# A minibinder on the strands of Pam3 gp18

The surface we are looking at was a patch of beta strands and neighbouring loops, mixing hydrophobic and charged side chains. It belonged to a Bacillales protein containing a cyanophage baseplate Pam3 plug gp18 domain. Every structure and outcome here was computed, with no binding experiment behind it.

The target: MGRVIEIKKNMIPYRFEIVLCSELFSFLVDYNAVSDSFSVDLYKDQELIVSGEQLVYGSPLFADFSDTRLPSVDLIPCDEANNETVVTWSNLSESVFLFVVEKDGAL

The starting 74-residue minibinder: NKLEKFKDALKEIAKKYGAEPPPIQTFDNPDEPDKLLIAEFPLPKIDKWVEAKMENGKITFTFITKEEFEKLRQ

Folding the sequences together gives this model.
Amino acid sequence: MGRVIEIKKNMIPYRFEIVLCSELFSFLVDYNAVSDSFSVDLYKDQELIVSGEQLVYGSPLFADFSDTRLPSVDLIPCDEANNETVVTWSNLSESVFLFVVEKDGAL
Amino acid sequence: NKLEKFKDALKEIAKKYGAEPPPIQTFDNPDEPDKLLIAEFPLPKIDKWVEAKMENGKITFTFITKEEFEKLRQ
């Protein structure tokens, strides 16, 4: 079982602390009911560095950014059972989870 | 440690208002220097959000409206 970032969807929108790669980050989690999609704002040391990053099934968060302040792990929403293809309100924290995936060769 | 102290404070304020605190999660070494910690989460029973901050060993709570919380998101 991989490591999972816990998202309490019934509290959204909310902001919480997370330590990744020995560094402090904050996520502000939001939900858009029109598109049925989740987004995160990423803070490092309480500075906003990414706004409105959508949780896309099977796609690492922040993949389009080359900012050195980003966490050195991949954050991927997926279903380990491979029964899902999208992230929705109904499946997040039920069958689809946001996994912390260490990059190959990282200690 | 500082992170555990903050986590405990979030649990206490949430319990006082019958709410659930947000998680604080660590996936690597949890040692942190003296940094500002911020969490913002709903207190549904009083129709407010609370912004909790910890800085220099001091924990403060600010109770804000949904509109004020939305402004913080920018």

The binder laid a long loop, its first strand and its second helix across this patch. Each mutant was made from the reference, the best design so far. Edited positions always belong to the binder, and the residues they touched to the target.

## 1. E20Q/E70G

Loop residue E20 formed a salt bridge with target K8, while helical E70 grazed P13. Following these edits, the target was predicted to be bound about as well as by the reference, which stayed. Q20 only brushed K8 and M11, and G70 made no steady contact, so the salt bridge seemed dispensable.

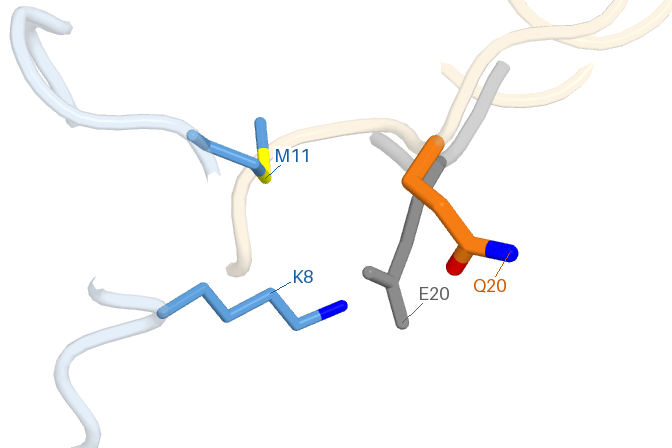
E20Q near target K8 and M11, with the old side chain gray, the new one orange and target residues blue. Each close-up shows one of several predicted models, with close polar atoms joined by dashes; the description keeps to bonds found in a majority of the models.

## 2. P21W/Q25L/F27D

In the loop, P21's backbone hydrogen-bonded to target K8, and Q25 to the backbone of V4 and E6. F27 nestled among R3, V4, I5, I18, L20 and V100. The edits made the binder a far worse one in the model, with no reliable placement. Putting a charge into F27's largely hydrophobic pocket was a plausible cause, though not an isolated one.

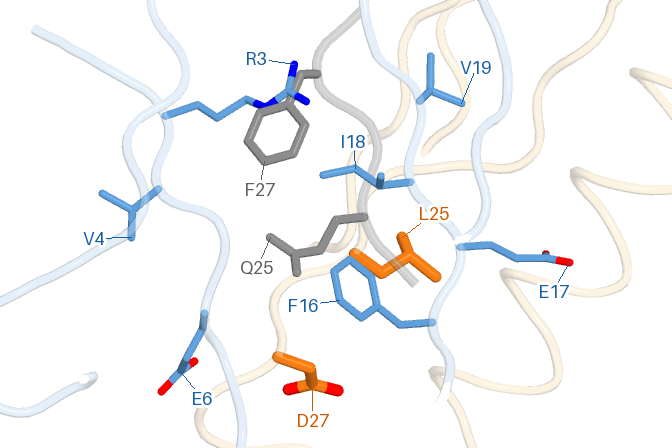
Q25L and F27D with target R3, V4, E6 and F16 through V19.

## 3. I38E/I64Y

I38, on the first strand, rested against target R15 and Q46; I64 had no steady contact. This pair appeared to compromise predicted binding severely. E38 gained a salt bridge with R15 but left Q46, and Y64 stayed clear of the target. Perhaps ion pairing could not replace hydrophobic packing, or the tyrosine disturbed the fold.

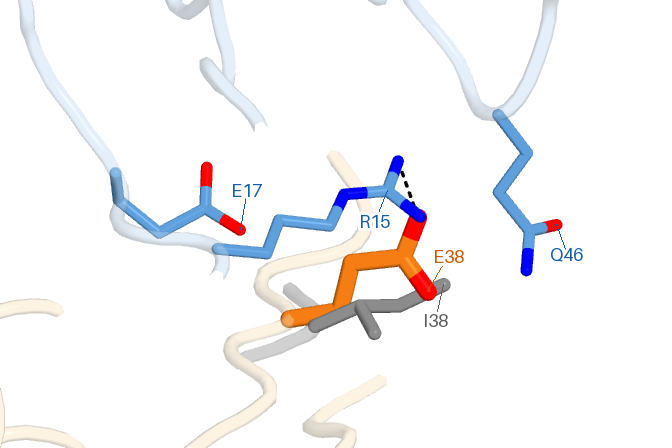
I38E beside target R15, E17 and Q46.

## 4. I38F/A39F/E40Q

Along that strand, I38 lay on target R15 and Q46, A39 grazed R15 and E17, and E40 paired backbones with R15. The computed call was far worse, and the complex could not be modelled confidently. Adjacent phenylalanines may have crowded the strand.

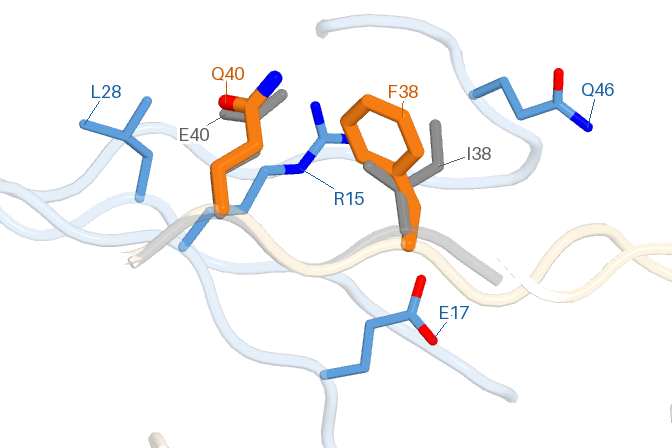
I38F and E40Q with target R15, E17, L28 and Q46.

## 5. F27I/D28M/L36Y

In the loop, F27 filled its pocket, D28 hydrogen-bonded to target C21's backbone, and L36 leaned on Q46. After these edits, binding was expected to be far worse than the reference's. No dependable pose emerged. Isoleucine, although hydrophobic, may have fitted the pocket less well than a flat ring, but the other edits could share the blame.

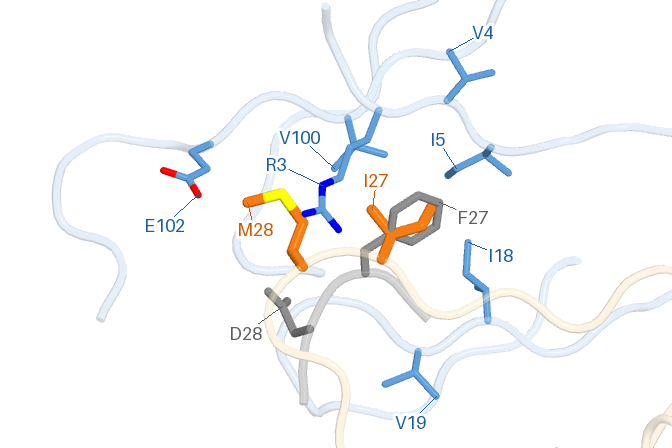
F27I and D28M with target R3, V4, I5, I18, V19, V100 and E102.

## 6. D28N/E40Q/F69L

D28 held target C21 near the like charge of E102, E40 paired with R15, and helical F69 covered P13 and L28. The modelled binder bound about the same, so the reference stood. N28 kept its hydrogen bond, shed the charge and reached S22; Q40 kept the backbone pairing; L69 lost L28. Small gains and losses may have cancelled.

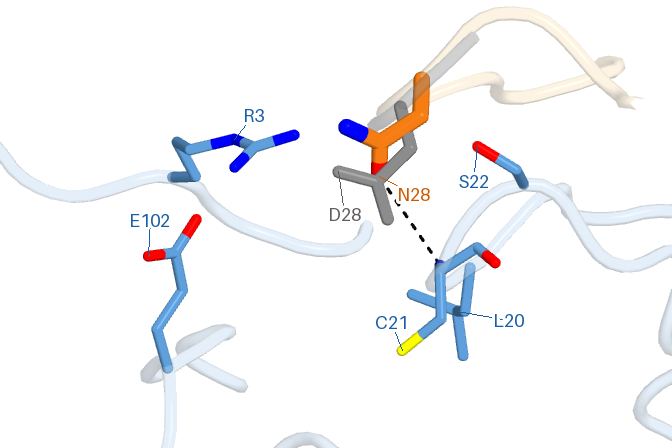
D28N among target R3, L20, C21, S22 and E102.

## 7. D31E/E40M

Loop residue D31 had no steady partner, and E40 lay against target R15. These edits appeared to boost predicted binding, and both entered the reference. E31 paired backbones with S22, M40 kept the R15 contacts, and binder R73 added bonds to target D41 and Y43. Methionine may have suited the aliphatic stem of R15. The S22 bond alone was a weak explanation, having also appeared in mutant 3.

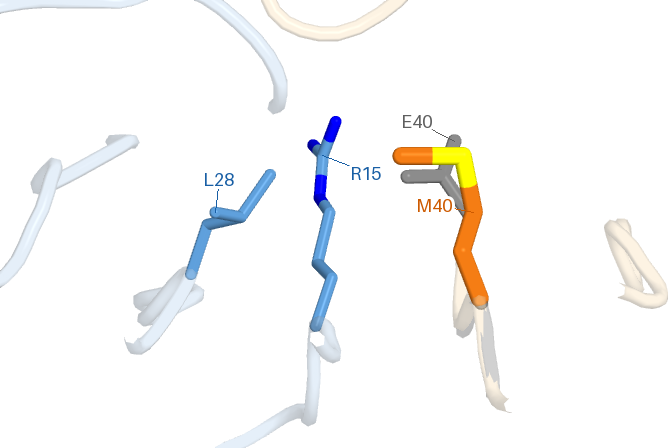
E40M beside target R15 and L28.

## 8. P22G/A39Q/M40K

P22 sat on target M11 and Y14, A39 skimmed R15 and E17, and M40 lay along R15. The prediction came out far worse, without a trustworthy pose. Glycine probably cost the loop packing and stiffness, while lysine would have put a positive charge beside R15.

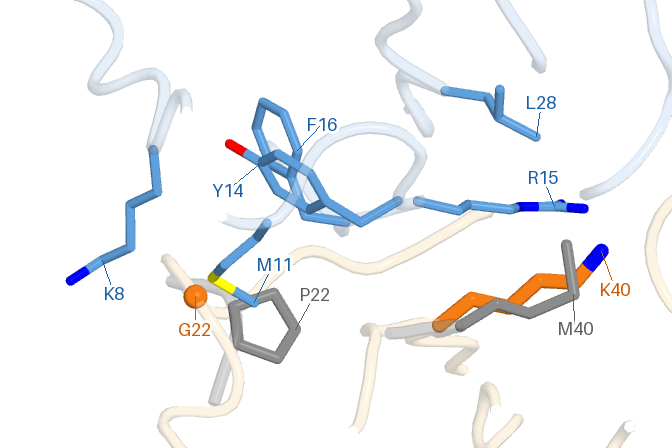
M40K and P22G laid onto the reference's pose, with target K8, M11, Y14, R15, F16 and L28.

## 9. F27L/I38F/F41Q

F27 occupied the pocket, I38 touched target R15 and Q46, and strand residue F41 touched M11. With these edits, the target was predicted to be held far less well. The binder found no convincing placement. This again suggested narrow shape requirements at 27 or 38, although neither was tested alone.

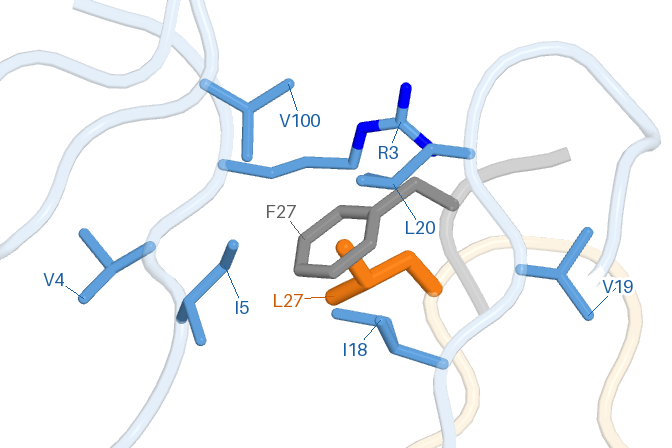
F27L among target R3, V4, I5, I18, V19, L20 and V100.

## 10. D28F/L36Y/F69K

D28 touched target C21 and S22, L36 met Q46, and F69 covered P13 and L28. The edits made modelled binding far worse. F28 spread over R3, C21, V73, V100 and E102 but lost S22; Y36 kept Q46; K69 gave up L28. Binder P30 also left target V19, so the new ring may have shifted the loop. Broader contact did not rescue this mutant.

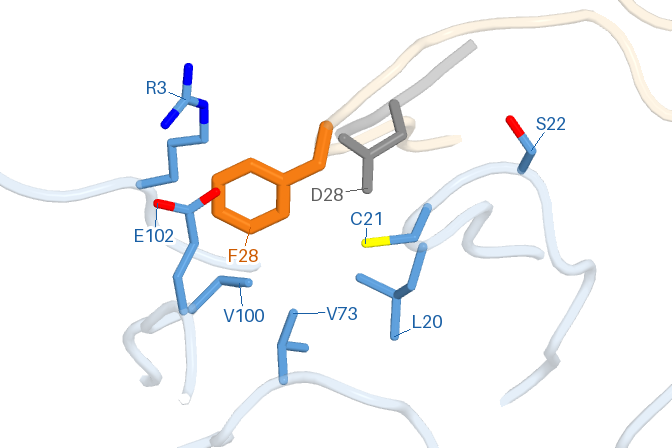
D28F with target R3, L20, C21, S22, V73, V100 and E102.

## 11. E31G/L37F/F41Y

E31 paired with target S22, while on the strand L37 touched L24 and F41 touched M11. The combination appeared roughly neutral in the prediction and was not kept. Both new rings retained those partners, and G31 lost its contact. The bond to S22 therefore looked optional.

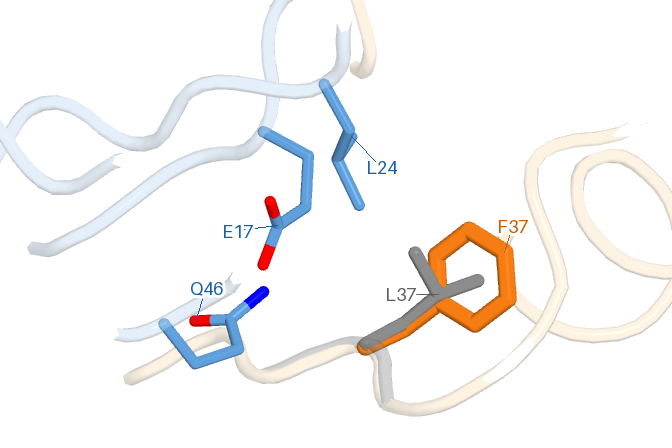
L37F near target E17, L24 and Q46.

## 12. K7E/T26P/D28N

K7, in the first helix, had no steady contact; T26 rested on target V19, and D28 on C21 and S22. The computed call was better, and all three edits were carried forward. E7 stayed off the target, P26 kept V19, and N28 hydrogen-bonded to S22's backbone. Proline may have stiffened the loop in its bound shape. D28N had brought no net gain in mutant 6, so the credit remained uncertain.

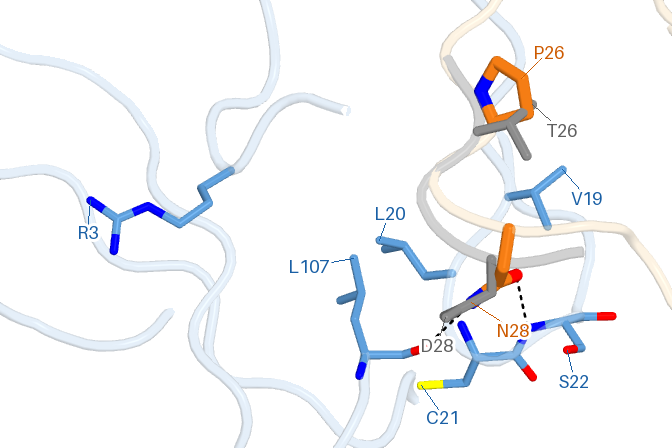
D28N and T26P with target R3, V19 through S22, and L107.

## 13. K2R/P21S/W49Y

Helical K2 lacked a steady partner, P21 now grazed target M11, and W49, on the second strand, packed against P13 and hydrogen-bonded to its backbone. Following these edits, the target was predicted to be bound better, making this the reference. R2 stayed clear, S21 brushed K8 and M11, and Y49 kept the hydrogen bond without the packing. Binder P22 reached target F16, while the E20 salt bridge went. A more flexible serine may have let P22 settle in.

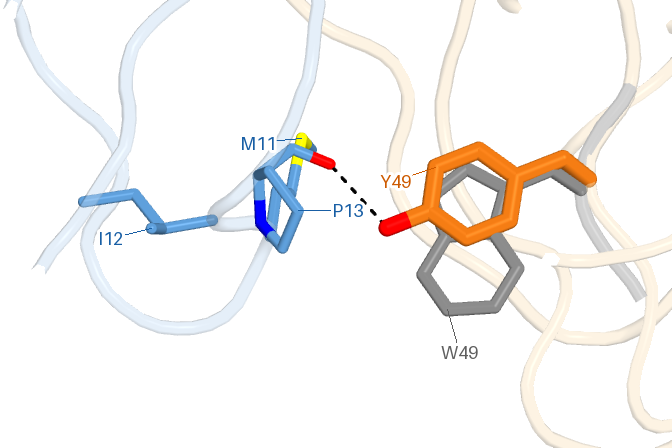
W49Y beside target M11, I12 and P13.

## 14. I24F/N28D/L37F

I24 lay on target E17, N28 hydrogen-bonded to the backbone of C21 and S22, and L37 touched E17 and L24. These edits made the binder far worse by prediction. F24 scarcely reached E17, D28 lost C21, and F37 kept only L24. Binder Q25 also lost its backbone pairing with target E17 and V19. Since D28 and F37 had been tolerated earlier, I would suspect F24 of lifting the loop.

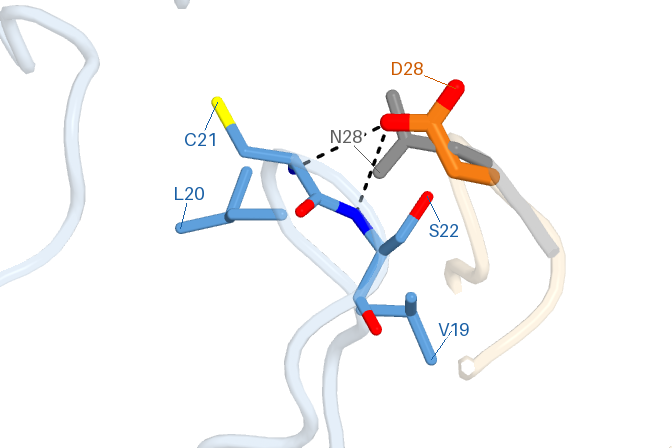
N28D beside target V19, L20, C21 and S22.

## 15. F6W/M40D/R73F

Helical F6 skimmed target E17, M40 lay along R15, and R73 formed salt bridges with D30 and D41. The trio appeared to compromise modelled binding heavily, leaving the pose unresolved. Phenylalanine could not pair with those acids, a likely cost, and aspartate offered R15 little nonpolar surface.

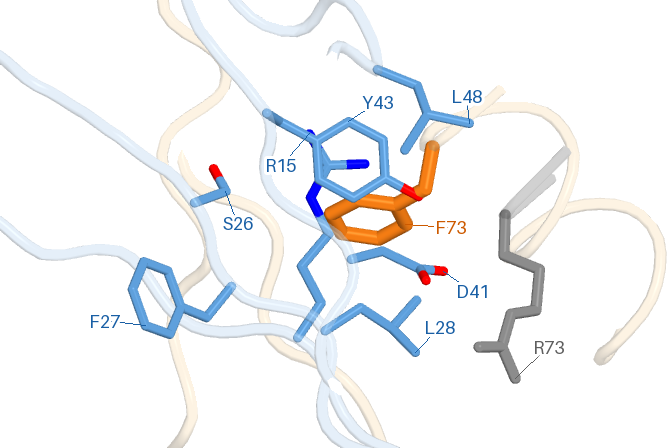
R73F laid onto the reference's pose, with target R15, S26, F27, L28, D41, Y43 and L48.

## 16. K35V/L37V/P42F

Loop residue K35 formed a salt bridge with target D45, L37 touched E17 and L24, and P42 met M11. The predicted call was far worse, with no credible complex. The valines would have removed a charge pair and shortened a hydrophobic contact, and phenylalanine may have crowded M11.

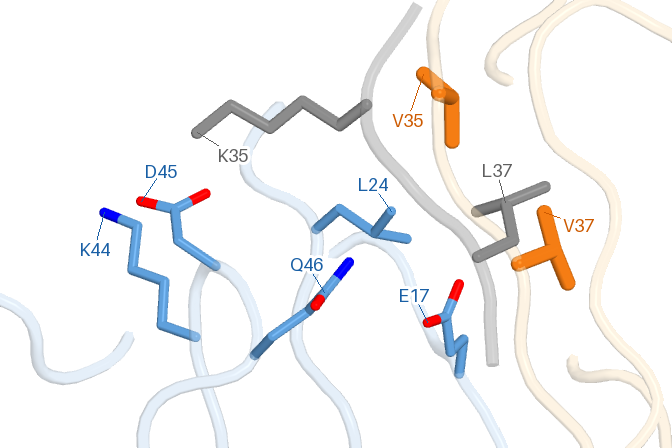
L37V and K35V with target E17, L24, K44, D45 and Q46.

## What this target wanted

The best design was mutant 13, carrying K2R/K7E/P21S/T26P/D28N/D31E/E40M/W49Y. It was predicted to bind far better than the start, with a confidently modelled interface.

Its sequence: NRLEKFEDALKEIAKKYGAESPPIQPFNNPEEPDKLLIAMFPLPKIDKYVEAKMENGKITFTFITKEEFEKLRQ

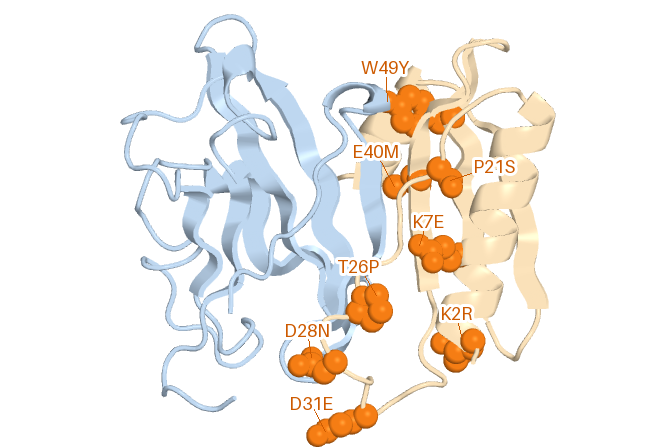
The final complex, with the target pale blue, the binder pale orange and the changed side chains as orange spheres.

The predictions favored a binder loop that paired backbones with target E17 and V19 and set F27 in the hydrophobic pocket. Around it they favored P22 on target M11, Y14 and F16, then I24, Q25, a rigid P26, and a small polar residue at 28 for C21 and S22.

Elsewhere on the binder, they favored hydrophobic I38 and M40 against target R15, leucine or phenylalanine at 37, and a hydrogen-bond donor at 49 for P13's backbone. Positive K35 and R73 complemented target D45, D30 and D41, whereas the salt bridge to K8 seemed expendable.

The models argued against replacing F27 or I38, adding rings at 24 or 28, and placing lysine or aspartate at 40. Because edits always came in groups, each of these preferences remained an inference.